Engineer: This site mixes aromatic side chains and charges with loops whose backbone can form hydrogen bonds. How does a binder cover the greasy parts while satisfying polar groups that would otherwise face water? The target is a HEAT repeat domain-containing protein from Kribbella, possibly just one domain of it.

Target sequence: MSDESWGDLRARCVVPFYQHMMGINALEAAPSVLAEVAALVDTVEPDQVVYLLRSGWREQVIGAWLSLAHPYDESVLAAVRHALETSNGSLTAPCLLAVLVASDAPTAISLIQGYYEADVARSWGSAGLAQAAAATLPDSPLPAPAADDTETFMALSMIANCLKPATDQTAANSDS

Starting minibinder, 72 residues: MSRRERIEQLLAEARRHGATVRETLSLLAPEFGFDAAAFYRRHSDFFRRRGLGPDVEMRSEEAMEELVDLIA

Predicted structure:
Amino acid sequence: MSDESWGDLRARCVVPFYQHMMGINALEAAPSVLAEVAALVDTVEPDQVVYLLRSGWREQVIGAWLSLAHPYDESVLAAVRHALETSNGSLTAPCLLAVLVASDAPTAISLIQGYYEADVARSWGSAGLAQAAAATLPDSPLPAPAADDTETFMALSMIANCLKPATDQTAANSDS
Amino acid sequence: MSRRERIEQLLAEARRHGATVRETLSLLAPEFGFDAAAFYRRHSDFFRRRGLGPDVEMRSEEAMEELVDLIA
């Protein structure tokens, strides 16, 4: 089989899609764009997702959505954590928050709280989405989100759930 | 926060990340209800006068303040 370089990975996964998928832009993406991203989810290995998440912000946008291919891989989860901890706001955080909730990651609430605190301290502009993300999880320690932030996050969450692989867990057994 | 304050917040984030003009407009477009490519073409005199091609990073505080006025 042909070897795929990191450059080829970026060309096929990042370059065509990151502007469509960054921040809250997925909410306006054409159905064909979302279908292409869903197809990419089926093609990626854990080391490719980790590479994207540990690169620059453009790669992190796509790495976030593609992490849904491997929601229980420990290296992928660590890379999602890294990307959220190093996020400086609204380019990557909405994506990362959505996929953390959709993957039902066991540390999601503490990661969201950490991002929320950094965002509030620096006024990065996605603290409300962090509140909305936390509110979907049990025992949120964060203040209640505004209605607009809830609407935006729930729409992003629906997109994340649509991007999950068809062989993902048998839905009804999610942790809630 | 006001519409203007939100625009300023997102522009500051784009600058902080070294985003290009194209990326910056794409970030703001869904939230403020415009099409990024159409906005760039409609305001081409603004961008051209400042040397702000689509793949140039926007670093000028003055240009960013003026862009807020156009979007607001």

Analyst: Binder helix 1 runs along the target loops around S90 and W124, while helix 2 meets target Y18, N25 and R58. Every structure and outcome here reflects a computed prediction, with nothing measured at the bench.

Engineer: What does R16D+L27E do to the binder?

Analyst: That mutant is expected to be a much weaker binder than the start. In helix 1, D16 loses arginine's hydrogen bond to the target's N88 backbone and its contact with W124. In helix 2, E27 still meets target L91, but puts a charge against a greasy side chain. Either swap could be responsible, and neither is kept.

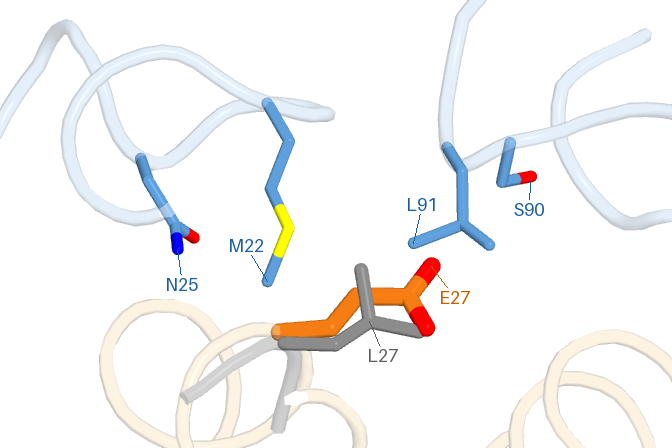
Binder swap L27E, old side chain in gray and new in orange, with target M22, N25, S90 and L91 in blue. Dashes in these pictures mark polar contacts in a single prediction; the text counts only contacts that most of the models share.

Engineer: And H17N+R22E?

Analyst: A stronger binder is expected, and this becomes the best design so far. N17, in helix 1, keeps histidine's contacts with target W57 and L91 and adds a hydrogen bond to N88. E22, in helix 2, rests against target Q19, which arginine only grazed. This pair alone cannot show which swap matters.

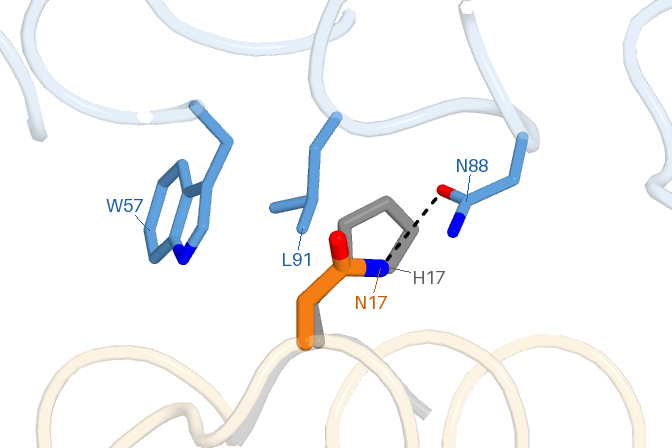
Binder swap H17N with target W57, N88 and L91.

Engineer: Building on that, what about L10Y+E23Y?

Analyst: It is expected to be a far weaker binder and is dropped. L10, in helix 1, hardly reached target S90. E23, in helix 2, had a salt bridge to target R58 and a hydrogen bond to Y18. The mutant cannot be placed reliably, so blaming the lost charge is only an inference.

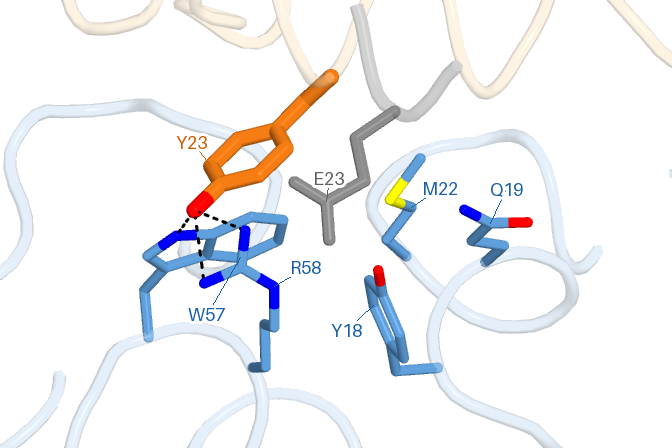
Binder swap E23Y with target Y18, Q19, M22, W57 and R58.

Engineer: How does E13K+E22D fare?

Analyst: Expect a much weaker binder, so both are discarded. E13, in helix 1, hydrogen-bonded to the backbone of target S90 and L91, plausibly by accepting from their NH groups. Lysine cannot do that and turns toward target W124. D22 gains a hydrogen bond to target Q19, while binder N17 loses its bond to target N88.

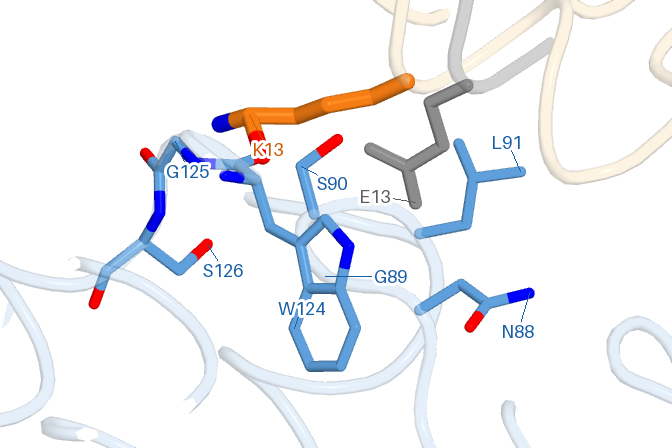
Binder swap E13K with target N88, G89, S90, L91, W124, G125 and S126.

Engineer: What about L10K+E13K?

Analyst: This too is expected to be a far weaker binder and is set aside. K10 only brushes target I24, and K13 leaves the target's S90 loop for G125 and S126. Binder Q9 and N17 also lose hydrogen bonds. E13K is the shared suspect, though it never appears alone.

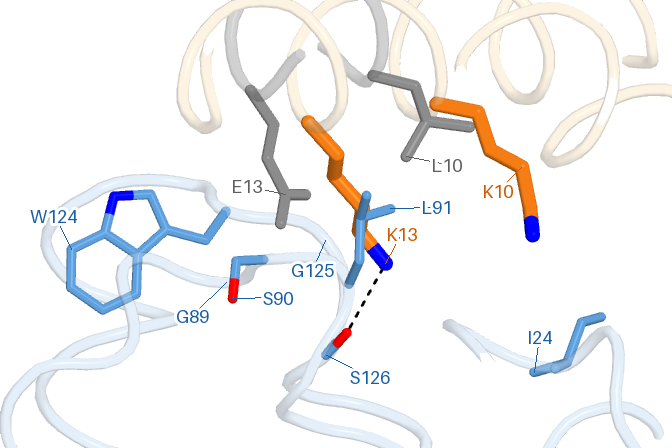
Binder swaps L10K+E13K with target I24, G89, S90, L91, W124, G125 and S126.

Engineer: And Q9W?

Analyst: The prediction is a much weaker binder, so Q9 stays in helix 1. Glutamine hydrogen-bonded to the target's S123 backbone and lay against W124, whereas tryptophan only leans on S123. Binder R16 and N17 also lose contacts with target N88, suggesting that the bulky ring disturbs how the helix sits.

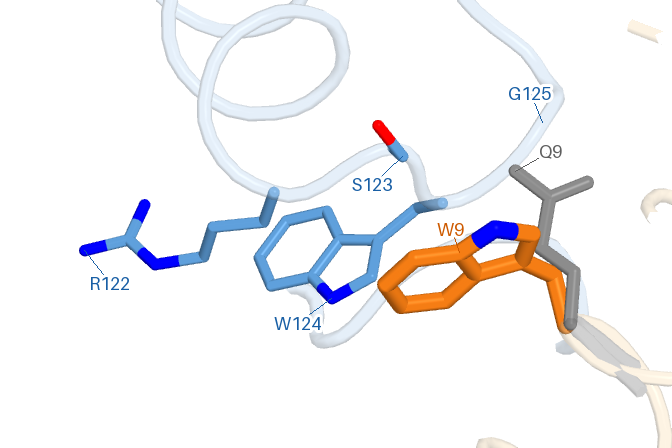
Binder swap Q9W with target R122, S123, W124 and G125.

Engineer: What happens with N17E?

Analyst: Predicted binding is about the same, and N17 remains. Glutamate preserves the contacts with target W57 and L91 and the hydrogen bond to N88. Both side chains offer an accepting oxygen, which may be what this spot favors.

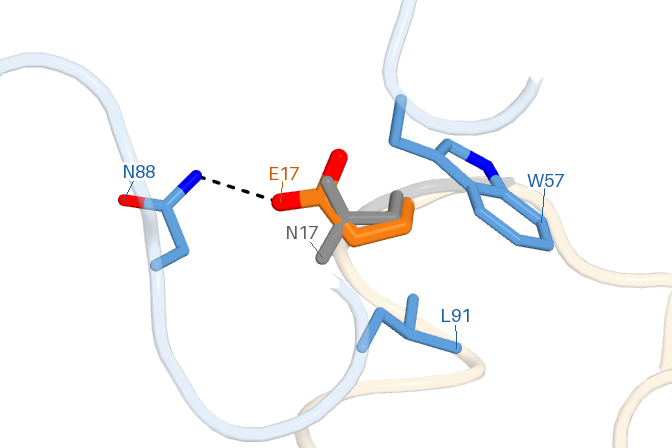
Binder swap N17E with target W57, N88 and L91.

Engineer: And E22R, restoring the starting residue?

Analyst: It is expected to bind about as well, so E22 stays. Contact with target Q19 fades at no evident cost. Since this mutant differs from the start only by H17N, that swap probably accounts for the earlier gain.

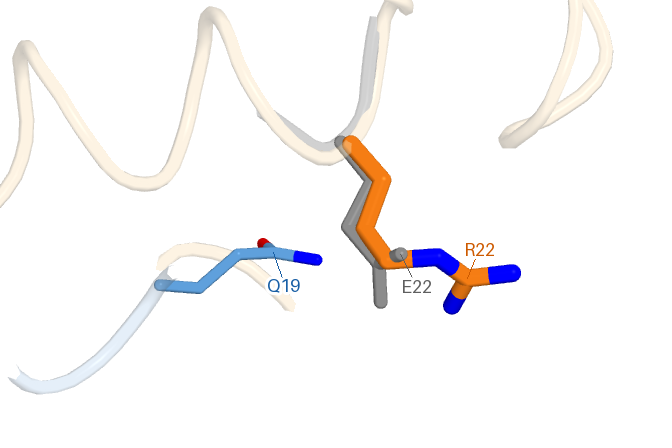
Binder swap E22R with target Q19.

Engineer: How about Q9T+E22Y?

Analyst: No real change is expected, and neither is adopted. Y22 scarcely reaches target Q19. T9 gives up the hydrogen bond to target S123 but still touches W124. That suggests Q9W suffered from bulk or from leaving target W124, more than from losing that bond.

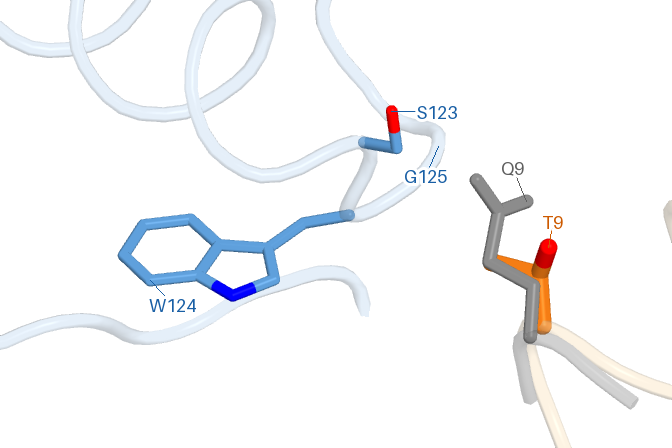
Binder swap Q9T with target S123, W124 and G125.

Engineer: What does L27H do?

Analyst: It is expected to be a stronger binder, and the swap joins the best design so far. Leucine's contact was with target L91. Histidine keeps it, also lies against target S90, and hydrogen-bonds to that residue's backbone. A ring with polar nitrogens seems to suit a greasy side chain beside an available backbone group.

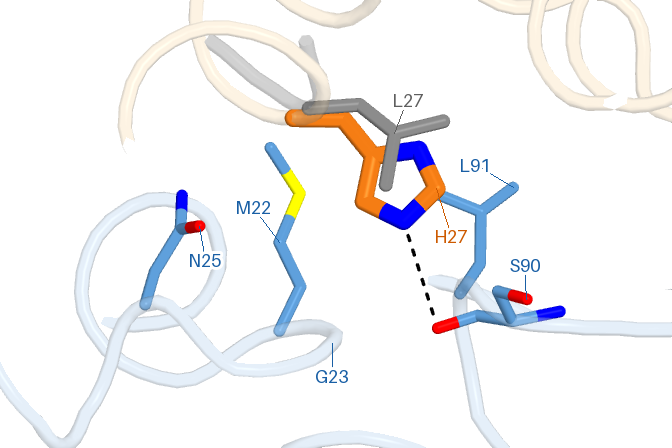
Binder swap L27H with target M22, G23, N25, S90 and L91.

Engineer: From there, what about E23R?

Analyst: A far weaker binder is expected, so E23 stays. The mutant has no dependable placement to inspect. Glutamate paired with target R58 and Y18, and a positive charge would probably repel that arginine.

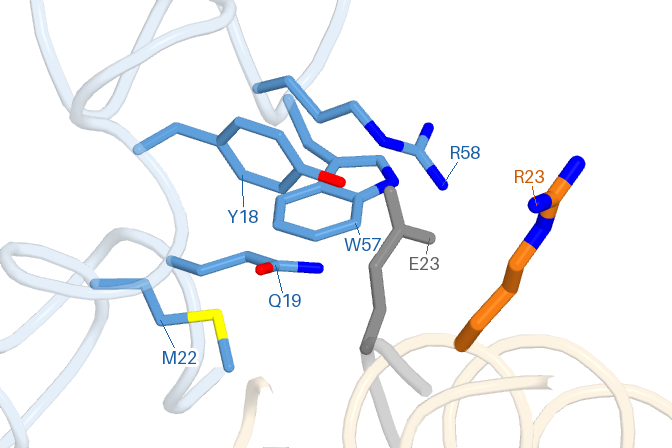
Binder swap E23R with target Y18, Q19, M22, W57 and R58.

Engineer: And P30T+R42K?

Analyst: Expected binding holds level, and neither is carried forward. T30, in helix 2, keeps proline's contacts with target I24, N25 and E28 and adds a hydrogen bond to N25. Binder position 42, in helix 3, makes no lasting target contact either way.

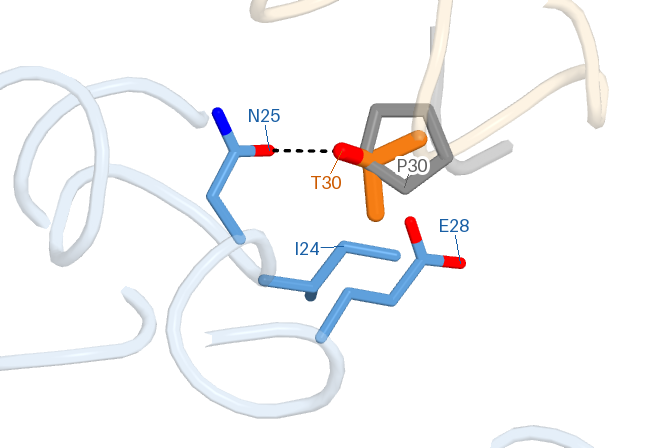
Binder swap P30T with target I24, N25 and E28.

Engineer: What about S26A+P30T?

Analyst: A comparable binder is predicted, leaving the best design so far unchanged. In helix 2, A26 loses serine's side-chain hydrogen bond to target N25 but keeps the backbone one, while T30 again adds its own. Such bonds may gain little over bonding to water.

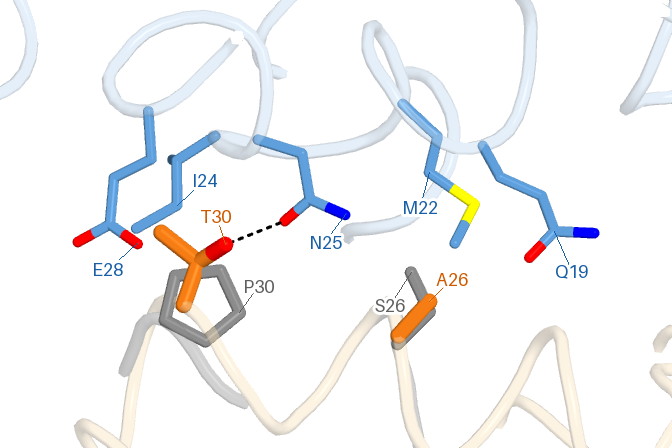
Binder swaps S26A+P30T with target Q19, M22, I24, N25 and E28.

Engineer: How does E62A fare?

Analyst: It is expected to be neither stronger nor weaker, and is not kept. Position 62 lies in binder helix 4, where neither residue steadily engages the target.

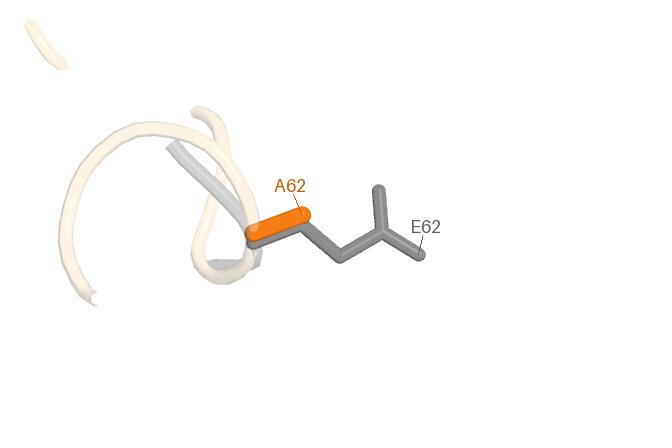
Binder swap E62A, with no target residue near enough to draw.

Engineer: And E23K?

Analyst: This mutant is expected to be a much weaker binder and is rejected. Its placement is too uncertain to read contacts from. Like arginine, lysine reverses the charge facing target R58, supporting the inference that the salt bridge matters.

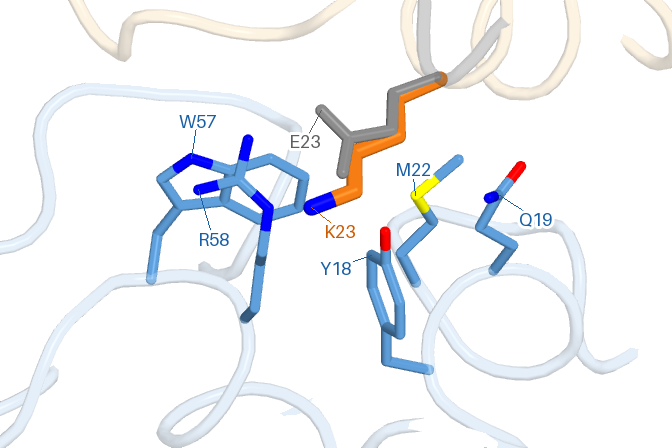
Binder swap E23K, laid onto the earlier design's pose, with target Y18, Q19, M22, W57 and R58.

Engineer: What about R6L+E13Y?

Analyst: Predicted binding is far weaker, so both are dropped. In helix 1, L6 loses arginine's hydrogen bond to the target's G125 backbone. Y13 still covers the target's S90 loop, but bonds to the backbone of G89 in place of S90 and L91. Binder Q9 and R16 lose their bonds to target backbone too. The swaps' effects cannot be separated.

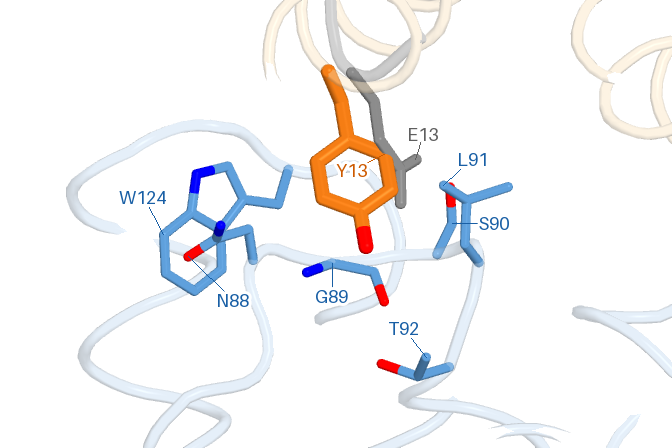
Binder swap E13Y with target N88, G89, S90, L91, T92 and W124.

Engineer: Which design is best overall?

Analyst: The one carrying H17N+R22E+L27H. It is expected to be a much stronger binder than the start, and its interface is modelled with confidence.

Final sequence: MSRRERIEQLLAEARRNGATVEETLSHLAPEFGFDAAAFYRRHSDFFRRRGLGPDVEMRSEEAMEELVDLIA

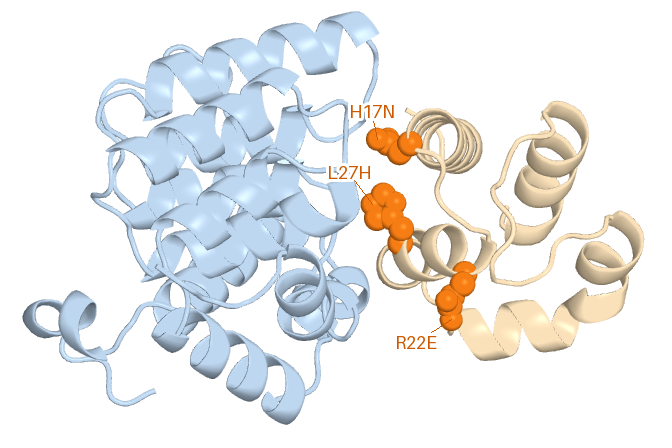
The whole final complex, target in pale blue and binder in pale orange, with side chains that differ from the start as orange spheres.

Engineer: So what does this target want from a binder?

Analyst: The predictions favor glutamate at binder position 23, facing target R58 and Y18, and probably at 13, facing the backbone of target S90 and L91. They reward side chains that combine close contact with a hydrogen bond: asparagine or glutamate at 17 for target N88, and histidine at 27 for target S90. Position 9 appears to suit a modest polar residue touching target W124. Keeping binder R6 and R16 is prudent, though neither is changed alone.

Binder positions 22, 26, 30, 42 and 62 tolerate the swaps tried. The predictions argue against a positive charge at 23 and tryptophan at 9 and, less directly, against lysine or tyrosine at 13 and tyrosine at 23.